The target is a bacterial response regulator with this sequence: MTANPFVILYVEDNDMIRESFAELLATADRRIVGVADGAGARAALREQHVDLLMTDINLPDGSGLDVAREALQQDPTLPVIVCSGNDLKDVARSLGPTVHPLMKPFDLDELEALIARLAR

The starting binder is a nanobody (VHH) of 120 residues: EVQLLESGGGEVQPGGSLRLSCAASGFTSRRYDMSWYRQAPGKQREWVSEIAFVGFLSYAESVKGRFTISRDNAKNTLYLQMSSLRAEDTAVYYCAKTRSSEGIREPSHWGQGTLVTVKP

Predicted starting complex, target first:
């Protein structure tokens, strides 16, 4: 019996992208909480347990890196995926060992493989 | 095995309409970028339209406003609704399973094609 699904908090301001990833990534053992901005992400982190944070670097109300930094202050072991059209290897390294860059564009198979590696 | 089967082609008068279908099997088309291409006699195959797995729709300038791409995930089927057809739209139309990266399209699998003839 499934007691606790793996919860992914997904921060993405584009409604179409956010809804598609939430649909395609959800499974019986995985729940996707999609939010449009940093304020939504911070609220979700306060209101529920999150097993993985996935965020764009540029959010309409600020930086996804700041959301990630705040989440890691609460849980330094939290896996984080940061998405950008630019190479973020150095920035991700500076945030901590559980932070992984994902360069756009990427396909769904690439993302699923990364999530599988990061899920304990 | 990945298979794509186009249908719905035929002969039509200028200004007419046709709806092409592409039945996919061997993969879940919702998880991939899907495209339509066409090839007029004696010409190279050219891109017509694409639906990205995240839901974005794109069109070649020559068909924008006249053609509409869509998919039915329950039927694993891609569609191209063509209207206001012109003689220059005469071609064999192919659907393709594609990957788009930085504006470069990489079709991996093709259907057999369906002929559309617009009378002069």
């Amino acid at each position: 019996m499934t007691a606790n699904p793996f919860v992914i908090l997904y921060v993405e301001d584009n409604d179409m992208i956010r809804e598609s990833f939430a649909e395609l990534l959800a499974t019986a053992d995985r729940r996707i909480v999609g939010v449009a901005d940093g304020a939504g992400a911070r609220a979700a982190l306060r209101e529920q347990h999150v097993d993985l944070l996935m965020t764009d670097i540029n959010l309409p109300d600020g930086s996804g890196l700041d959301v990630a930094r705040e989440a890691l202050q609460q849980d330094p072991t939290l896996p984080v995926i940061v998405c950008s059209g630019n190479d973020l290897k150095d920035v991700a390294r500076s945030l901590g060992p559980t932070v992984h860059p994902l360069m756009k564009p990427f396909d769904l198979d690439e993302l699923e493989a990364l999530i599988a590696r990061l899920a304990r | 095995e990945v298979q794509l089967l186009e249908s719905g082609g035929g002969e039509v008068q200028p200004g007419g309409s046709l709806r092409l279908s592409c039945a996919a099997s061997g993969f879940t088309s919702r998880r991939y970028d899907m495209s339509w291409y066409r090839q007029a006699p004696g010409k190279q195959r050219e891109w017509v339209s694409e639906i990205a797995f995240v839901g974005f729709l794109s069109y070649a300038e020559s068909v924008k406003g006249r053609f509409t791409i869509s998919r039915d995930n329950a039927k694993n089927t891609l569609y191209l609704q063509m209207s206001s057809l012109r003689a220059e739209d005469t071609a064999v139309y192919y659907c393709a399973k594609t990957r788009s990266s930085e504006g470069i399209r990489e079709p991996s699998h093709w259907g057999q094609g369906t002929l559309v003839t617009v009378k002069p």

The site combines helices and a loop. Target M16, I17, F21, L24 and L108 offer nonpolar helical surface, accompanied by the polar S20 and the acidic E23, D109, E110 and E112, while the loop presents P105, F106 and D107. Residues are numbered sequentially along each chain, not by an antibody scheme. All structures and binding effects described here are predictions, and none has been measured. Each step makes substitutions in the reference, the best binder so far, which is initially the starting design.

Step 1 makes Y32→R in CDR1 and V54→L in CDR2. Binder Y32 hydrogen-bonds to target D109, while V54 rests against target I17, S20 and F21 and bonds to S20 through its backbone. Adding these substitutions should make binding weaker. The variant cannot be placed reliably on the target, so its contacts are unknown and neither change can be singled out.

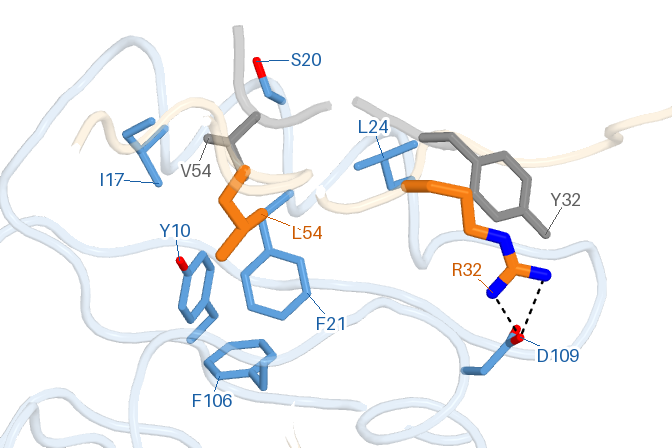
Y32→R and V54→L appear near target I17, S20, F21 and D109, with old side chains gray, new ones orange and target residues blue. The close-ups each come from a single predicted structure, whose polar contacts are dashed; only those that persist from model to model count as bonds in the text.

Step 2 makes R30→V in CDR1. The arginine forms a salt bridge with target E23, a hydrogen bond to S20 and a packing contact with L24. Predicted affinity turns out much lower. No dependable complex emerges, but a short, uncharged valine can supply neither polar interaction, which probably explains the loss.

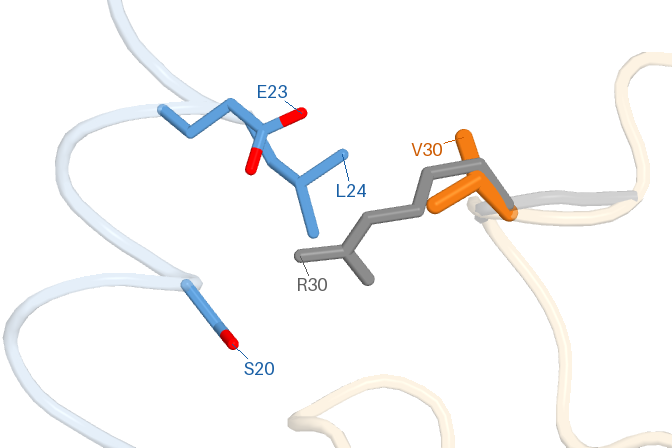
R30→V is overlaid on the reference pose beside target S20, E23 and L24.

Step 3 pairs Y32→R with F56→H, replacing the partner of target D109 and a CDR2 ring that lies against target M16 and I17. Following these substitutions, the binder is expected to hold the target far less tightly. Its position is uncertain. Histidine may be too polar for that hydrophobic patch, although its effect is not isolated.

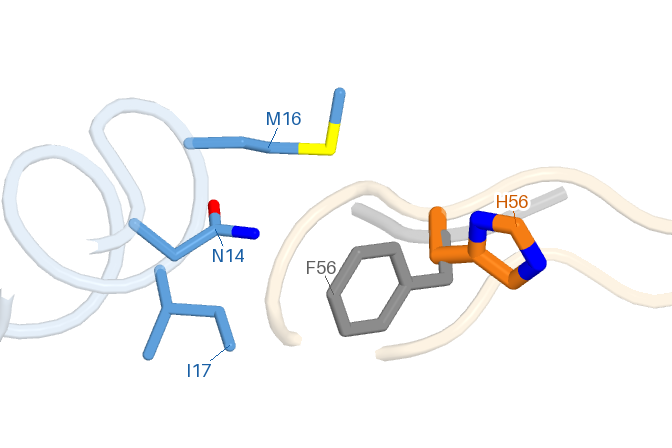
F56→H is shown with target N14, M16 and I17.

Step 4 combines R30→P with S101→D in CDR3. Binder R30 engages target S20, E23 and L24, whereas S101 only grazes target P105. Adding this pair should make binding much weaker. There is no trustworthy structure to inspect, but the result agrees with step 2: proline also removes the arginine's charge and reach, and it may constrain the loop as well.

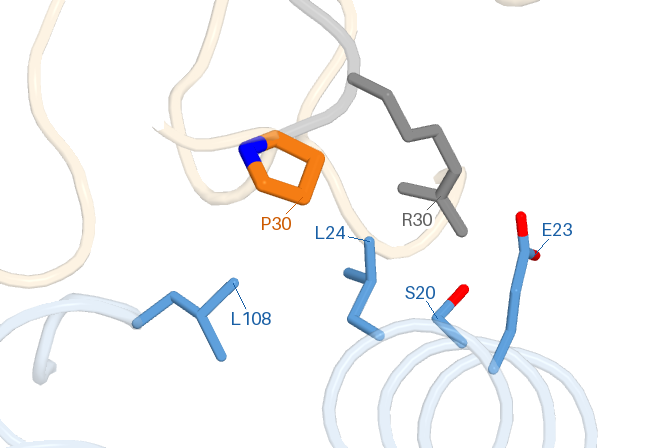
R30→P is overlaid on the reference pose near target S20, E23, L24 and L108.

Step 5 makes F53→W and G55→V in CDR2. Binder F53 nestles among target F21, L24, D107 and L108, and G55 brushes target M16. Computed affinity turns out lower, and the binding geometry is unresolved. The larger ring may not fit, or the loop may need the backbone freedom of glycine.

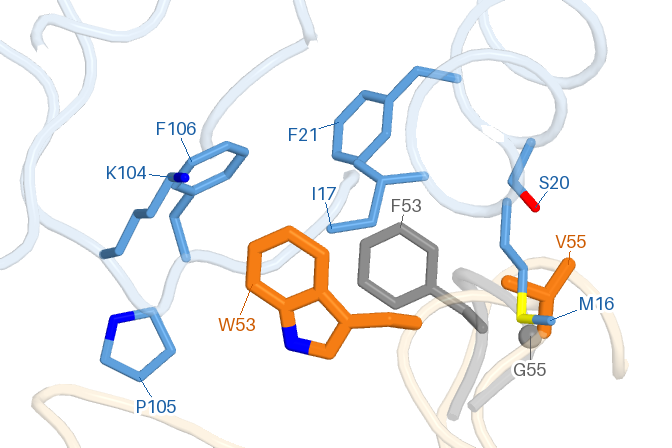
F53→W and G55→V are overlaid on the reference pose near target M16, I17, F21 and F106.

Step 6 introduces F56→L, R99→K and S101→I. Binder F56 covers target M16 and I17, R99 in CDR3 forms a salt bridge with target D107, and S101 lightly meets target P105. Following these changes, the binder is predicted to bind far less tightly. No convincing complex forms in the model. As in step 3, losing the phenyl ring at position 56 is a plausible cause, but the other substitutions may contribute.

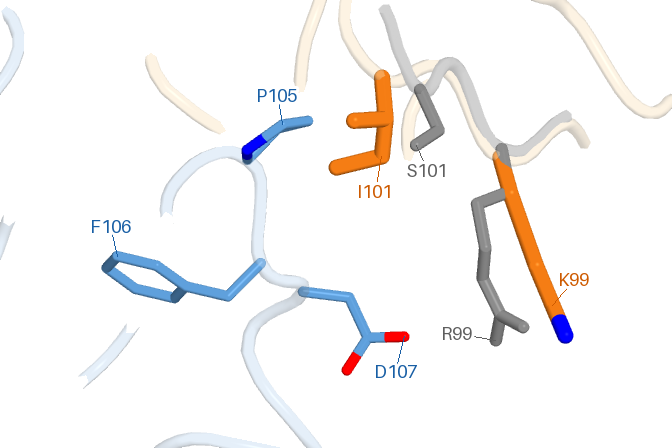
R99→K and S101→I are overlaid on the reference pose beside target P105, F106 and D107.

Step 7 makes S100→R and E102→D in CDR3. Both original residues meet target P105, the serine faintly and the glutamate more fully. Adding these substitutions should leave binding about the same, so the reference stands. Binder R100 now lies along target P105, F106 and D107, with a backbone hydrogen bond to D107. However, binder D102 approaches the like charge of target E110, and the links from binder R30 to target S20 and from binder R99 to target D107 disappear. Gains and losses seem to cancel.

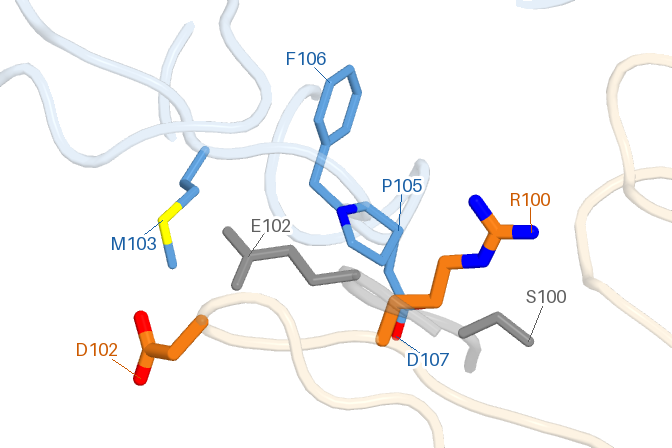
S100→R and E102→D appear near target M103, P105, F106 and D107, with the old binder overlaid on the new pose.

Step 8 makes F53→I and G55→F, changing the ring set against target F21, L24, D107 and L108 and the glycine beside target M16. Modelled affinity turns out lower. The new contacts cannot be assigned. Together with step 5, this suggests that CDR2 prefers its phenylalanine, its glycine or both.

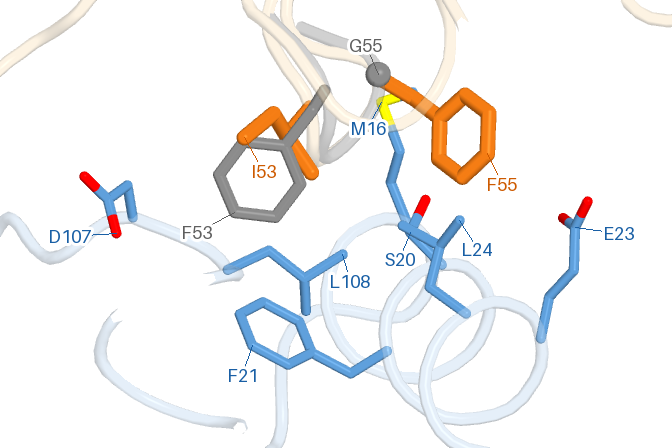
F53→I and G55→F are overlaid on the reference pose near target M16, F21, L24 and L108.

Step 9 makes R99→Y alone, replacing the arginine that pairs with target D107. Following this substitution, the binder is expected to bind more tightly, and it becomes the reference. The tyrosine hardly reaches D107, and binder E102 leaves target P105. Binder S100, however, settles against target P105 and F106 and forms a backbone-to-backbone hydrogen bond with D107. The benefit appears indirect: giving up a salt bridge may let the neighboring backbone sit better on the target loop.

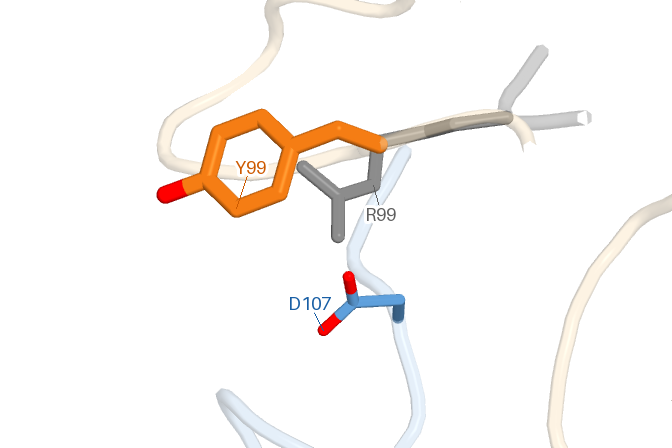
R99→Y is shown beside target D107.

Step 10 makes E102→R and G103→L. In the new reference, the backbone of binder E102 hydrogen-bonds to target E110, and that of G103 to the backbone of target P105. Adding the pair should make binding much weaker. The variant finds no well-defined position. Although arginine might seem suited to an acidic neighbor, bulky side chains here probably hinder the close approach of the backbone.

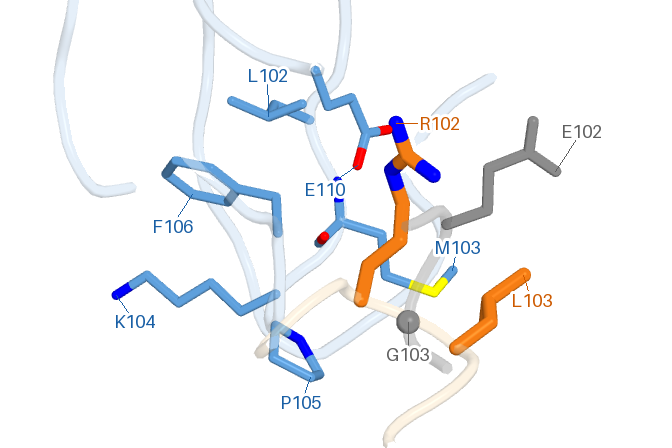
E102→R and G103→L are overlaid on the reference pose near target M103, K104, P105 and E110.

Step 11 combines S29→L in CDR1 with R105→K in CDR3. The serine has no persistent target contact, and the arginine leans on target P105. Predicted affinity turns out higher, and both substitutions are carried forward. Binder L29 likewise has no stable partner, K105 keeps the proline contact, and R31 loses a hydrogen bond to the backbone of target L24. These contacts do not explain the gain.

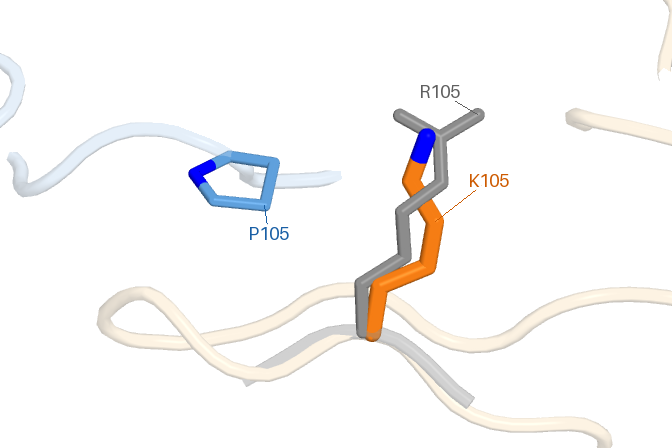
Binder R105→K is shown beside target P105.

Step 12 makes Y32→F and G55→D. The tyrosine both touches and hydrogen-bonds to target D109, while the glycine skims target M16. Following these substitutions, the binder is predicted to bind less tightly. Lacking the hydroxyl, F32 nearly loses contact with D109, and binder E102 no longer bonds to target E110. New packing of binder D55 on target M16 and binder F53 on target L108 apparently cannot compensate, perhaps partly because aspartate is a poor match for methionine.

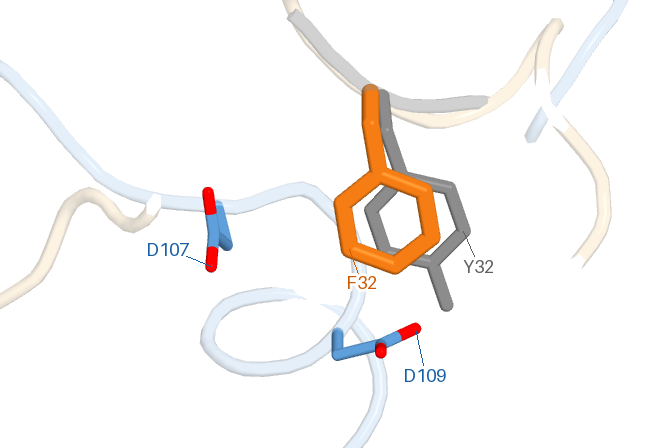
Y32→F is shown with target D107 and D109.

Step 13 introduces R31→Y, V54→T and S100→H. Binder R31 contacts target L108 and forms a salt bridge with E112. Binder V54 sits on target I17, S20 and F21, and S100 follows the target loop from P105 to D107. Adding all three should make binding much weaker. No reliable arrangement is found. A lost charge pair, a hydroxyl on nonpolar surface and crowding at the loop are all possible causes.

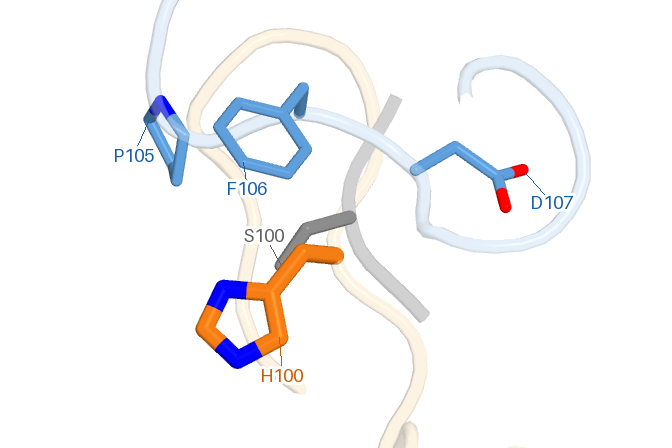
S100→H is shown with target P105, F106 and D107.

Step 14 makes V54→L and F56→V, altering the residues that together cover target M16, I17, S20 and F21. Computed affinity turns out lower. Binder L54 keeps the contacts of the valine it replaces, but V56 reaches only target I17. Binder F53 shifts from target F21 toward F106, D107 and L108, and binder S101 loses a hydrogen bond to target E110. Both substitutions remain hydrophobic, so size and shape probably matter on this helix too.

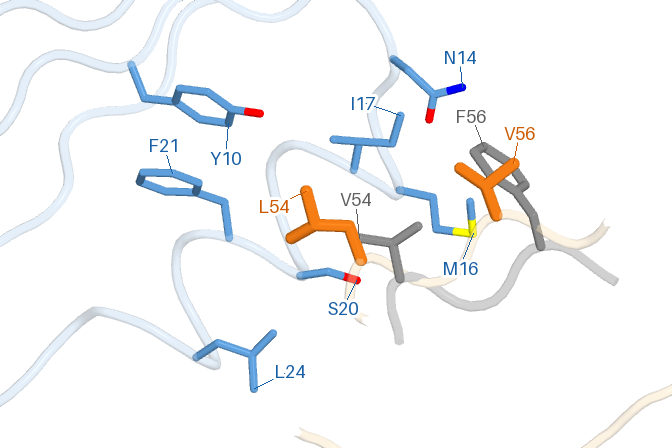
V54→L and F56→V are shown with target M16, I17, S20 and F21.

Step 15 makes T98→I and E102→G in CDR3. The threonine has no lasting contact with the target, while the glutamate bonds to target E110 through its backbone but brings a like charge close to it. Following these changes, the binder is expected to bind more tightly, and it becomes the reference. Binder G102 preserves the hydrogen bond without the charge. Relief of repulsion is a likely reason, although I98, still without a regular target partner, could help indirectly.

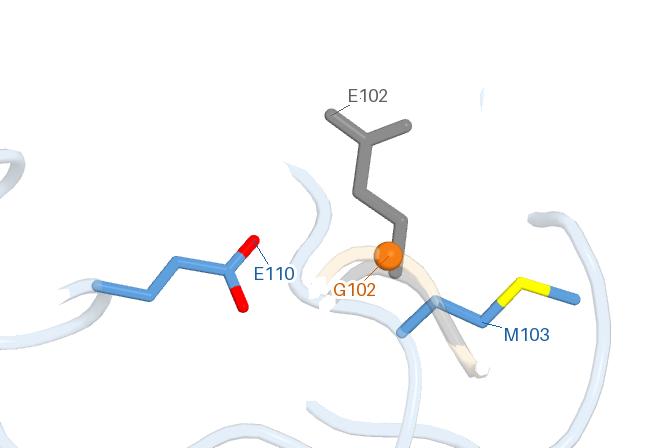
E102→G is shown with target M103 and E110.

Step 16 makes G102→Y and K105→W. The glycine supplies the backbone bond to target E110, and the lysine now only brushes target P105. Adding these aromatic residues should make binding much weaker. Binder Y102 keeps the bond and presses against E110, but W105 has no consistent contact, and binder S100 loses its packing on target P105, F106 and D107. The added bulk may lever CDR3 away from the loop.

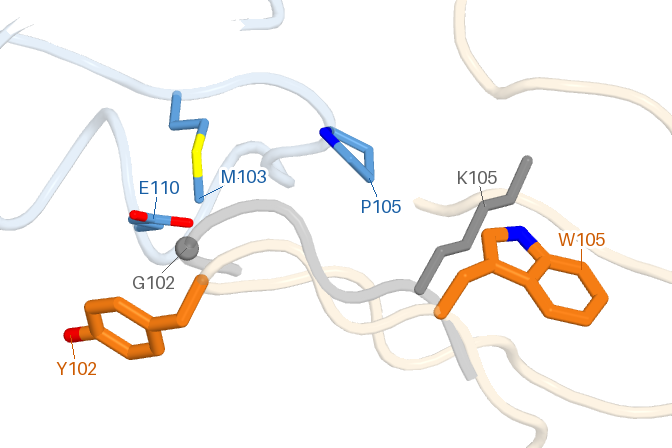
G102→Y and K105→W are shown with target M103, P105 and E110.

Step 17 introduces Y99→K, S100→A and I104→E. Binder Y99 and I104 make only glancing contact with target D107 and P105, respectively, while S100 lies along target P105 to D107 and bonds to D107 through its backbone. Predicted affinity turns out higher, and all three substitutions are kept. Binder A100 retains the serine's contacts, suggesting that the hydroxyl is dispensable. Binder K99 and E104 remain peripheral, and S101 loses its hydrogen bond to target E110, so the contacts leave the improvement unexplained.

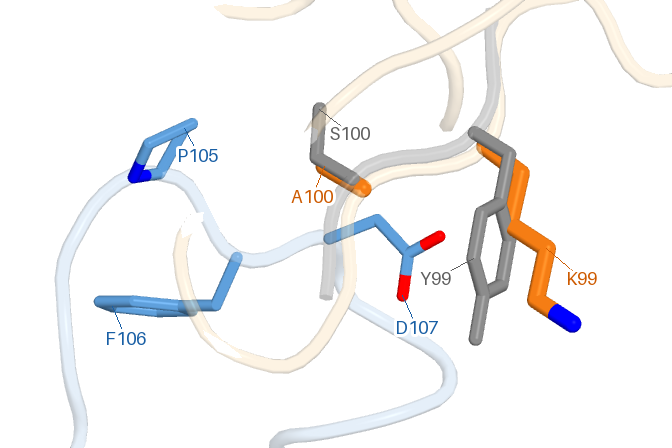
S100→A and Y99→K are shown with target P105, F106 and D107.

The variant from step 17 is the best overall and is predicted to bind far better than the starting design. It differs from the start by S29→L, T98→I, R99→K, S100→A, E102→G, I104→E and R105→K, giving this sequence: EVQLLESGGGEVQPGGSLRLSCAASGFTLRRYDMSWYRQAPGKQREWVSEIAFVGFLSYAESVKGRFTISRDNAKNTLYLQMSSLRAEDTAVYYCAKIKASGGEKEPSHWGQGTLVTVKP

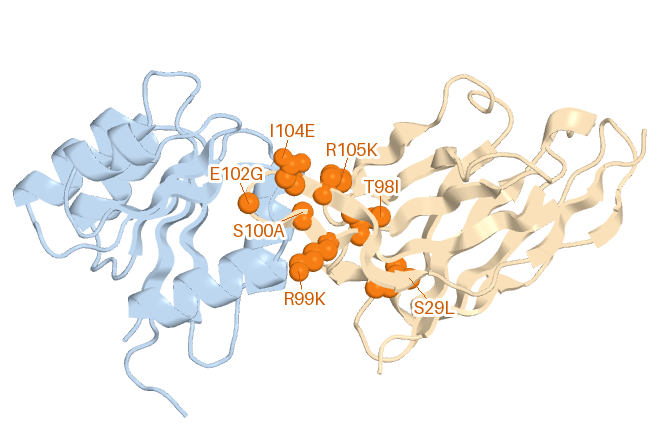
The final complex shows the target in pale blue and the binder in pale orange, with side chains that differ from the start as orange spheres.

The final interface is modelled with confidence, and the predictions favor a distinct chemistry for each binder loop. In CDR1 they favor polar partners for the target's acids: R30 for target E23, R31 for target E112 and the hydroxyl of Y32 for target D109. The case for R30 is the clearest, because it is tested alone. In CDR2 they favor closely fitted hydrophobic residues, with F53, V54 and F56 covering target M16, I17, F21, L24 and L108, and glycine retained at position 55.

In CDR3 the predictions favor small residues that let the backbone do the bonding: A100 to target D107, G102 to target E110 and G103 to target P105, with binder K105 resting on that same proline. A salt bridge from binder position 99 appears unnecessary. Although most of the evidence comes from combined substitutions, the predictions argue against removing the polar groups of CDR1, resizing the CDR2 side chains or making them polar, placing an acid beside target E110, and crowding binder positions 102 and 103 with bulky side chains.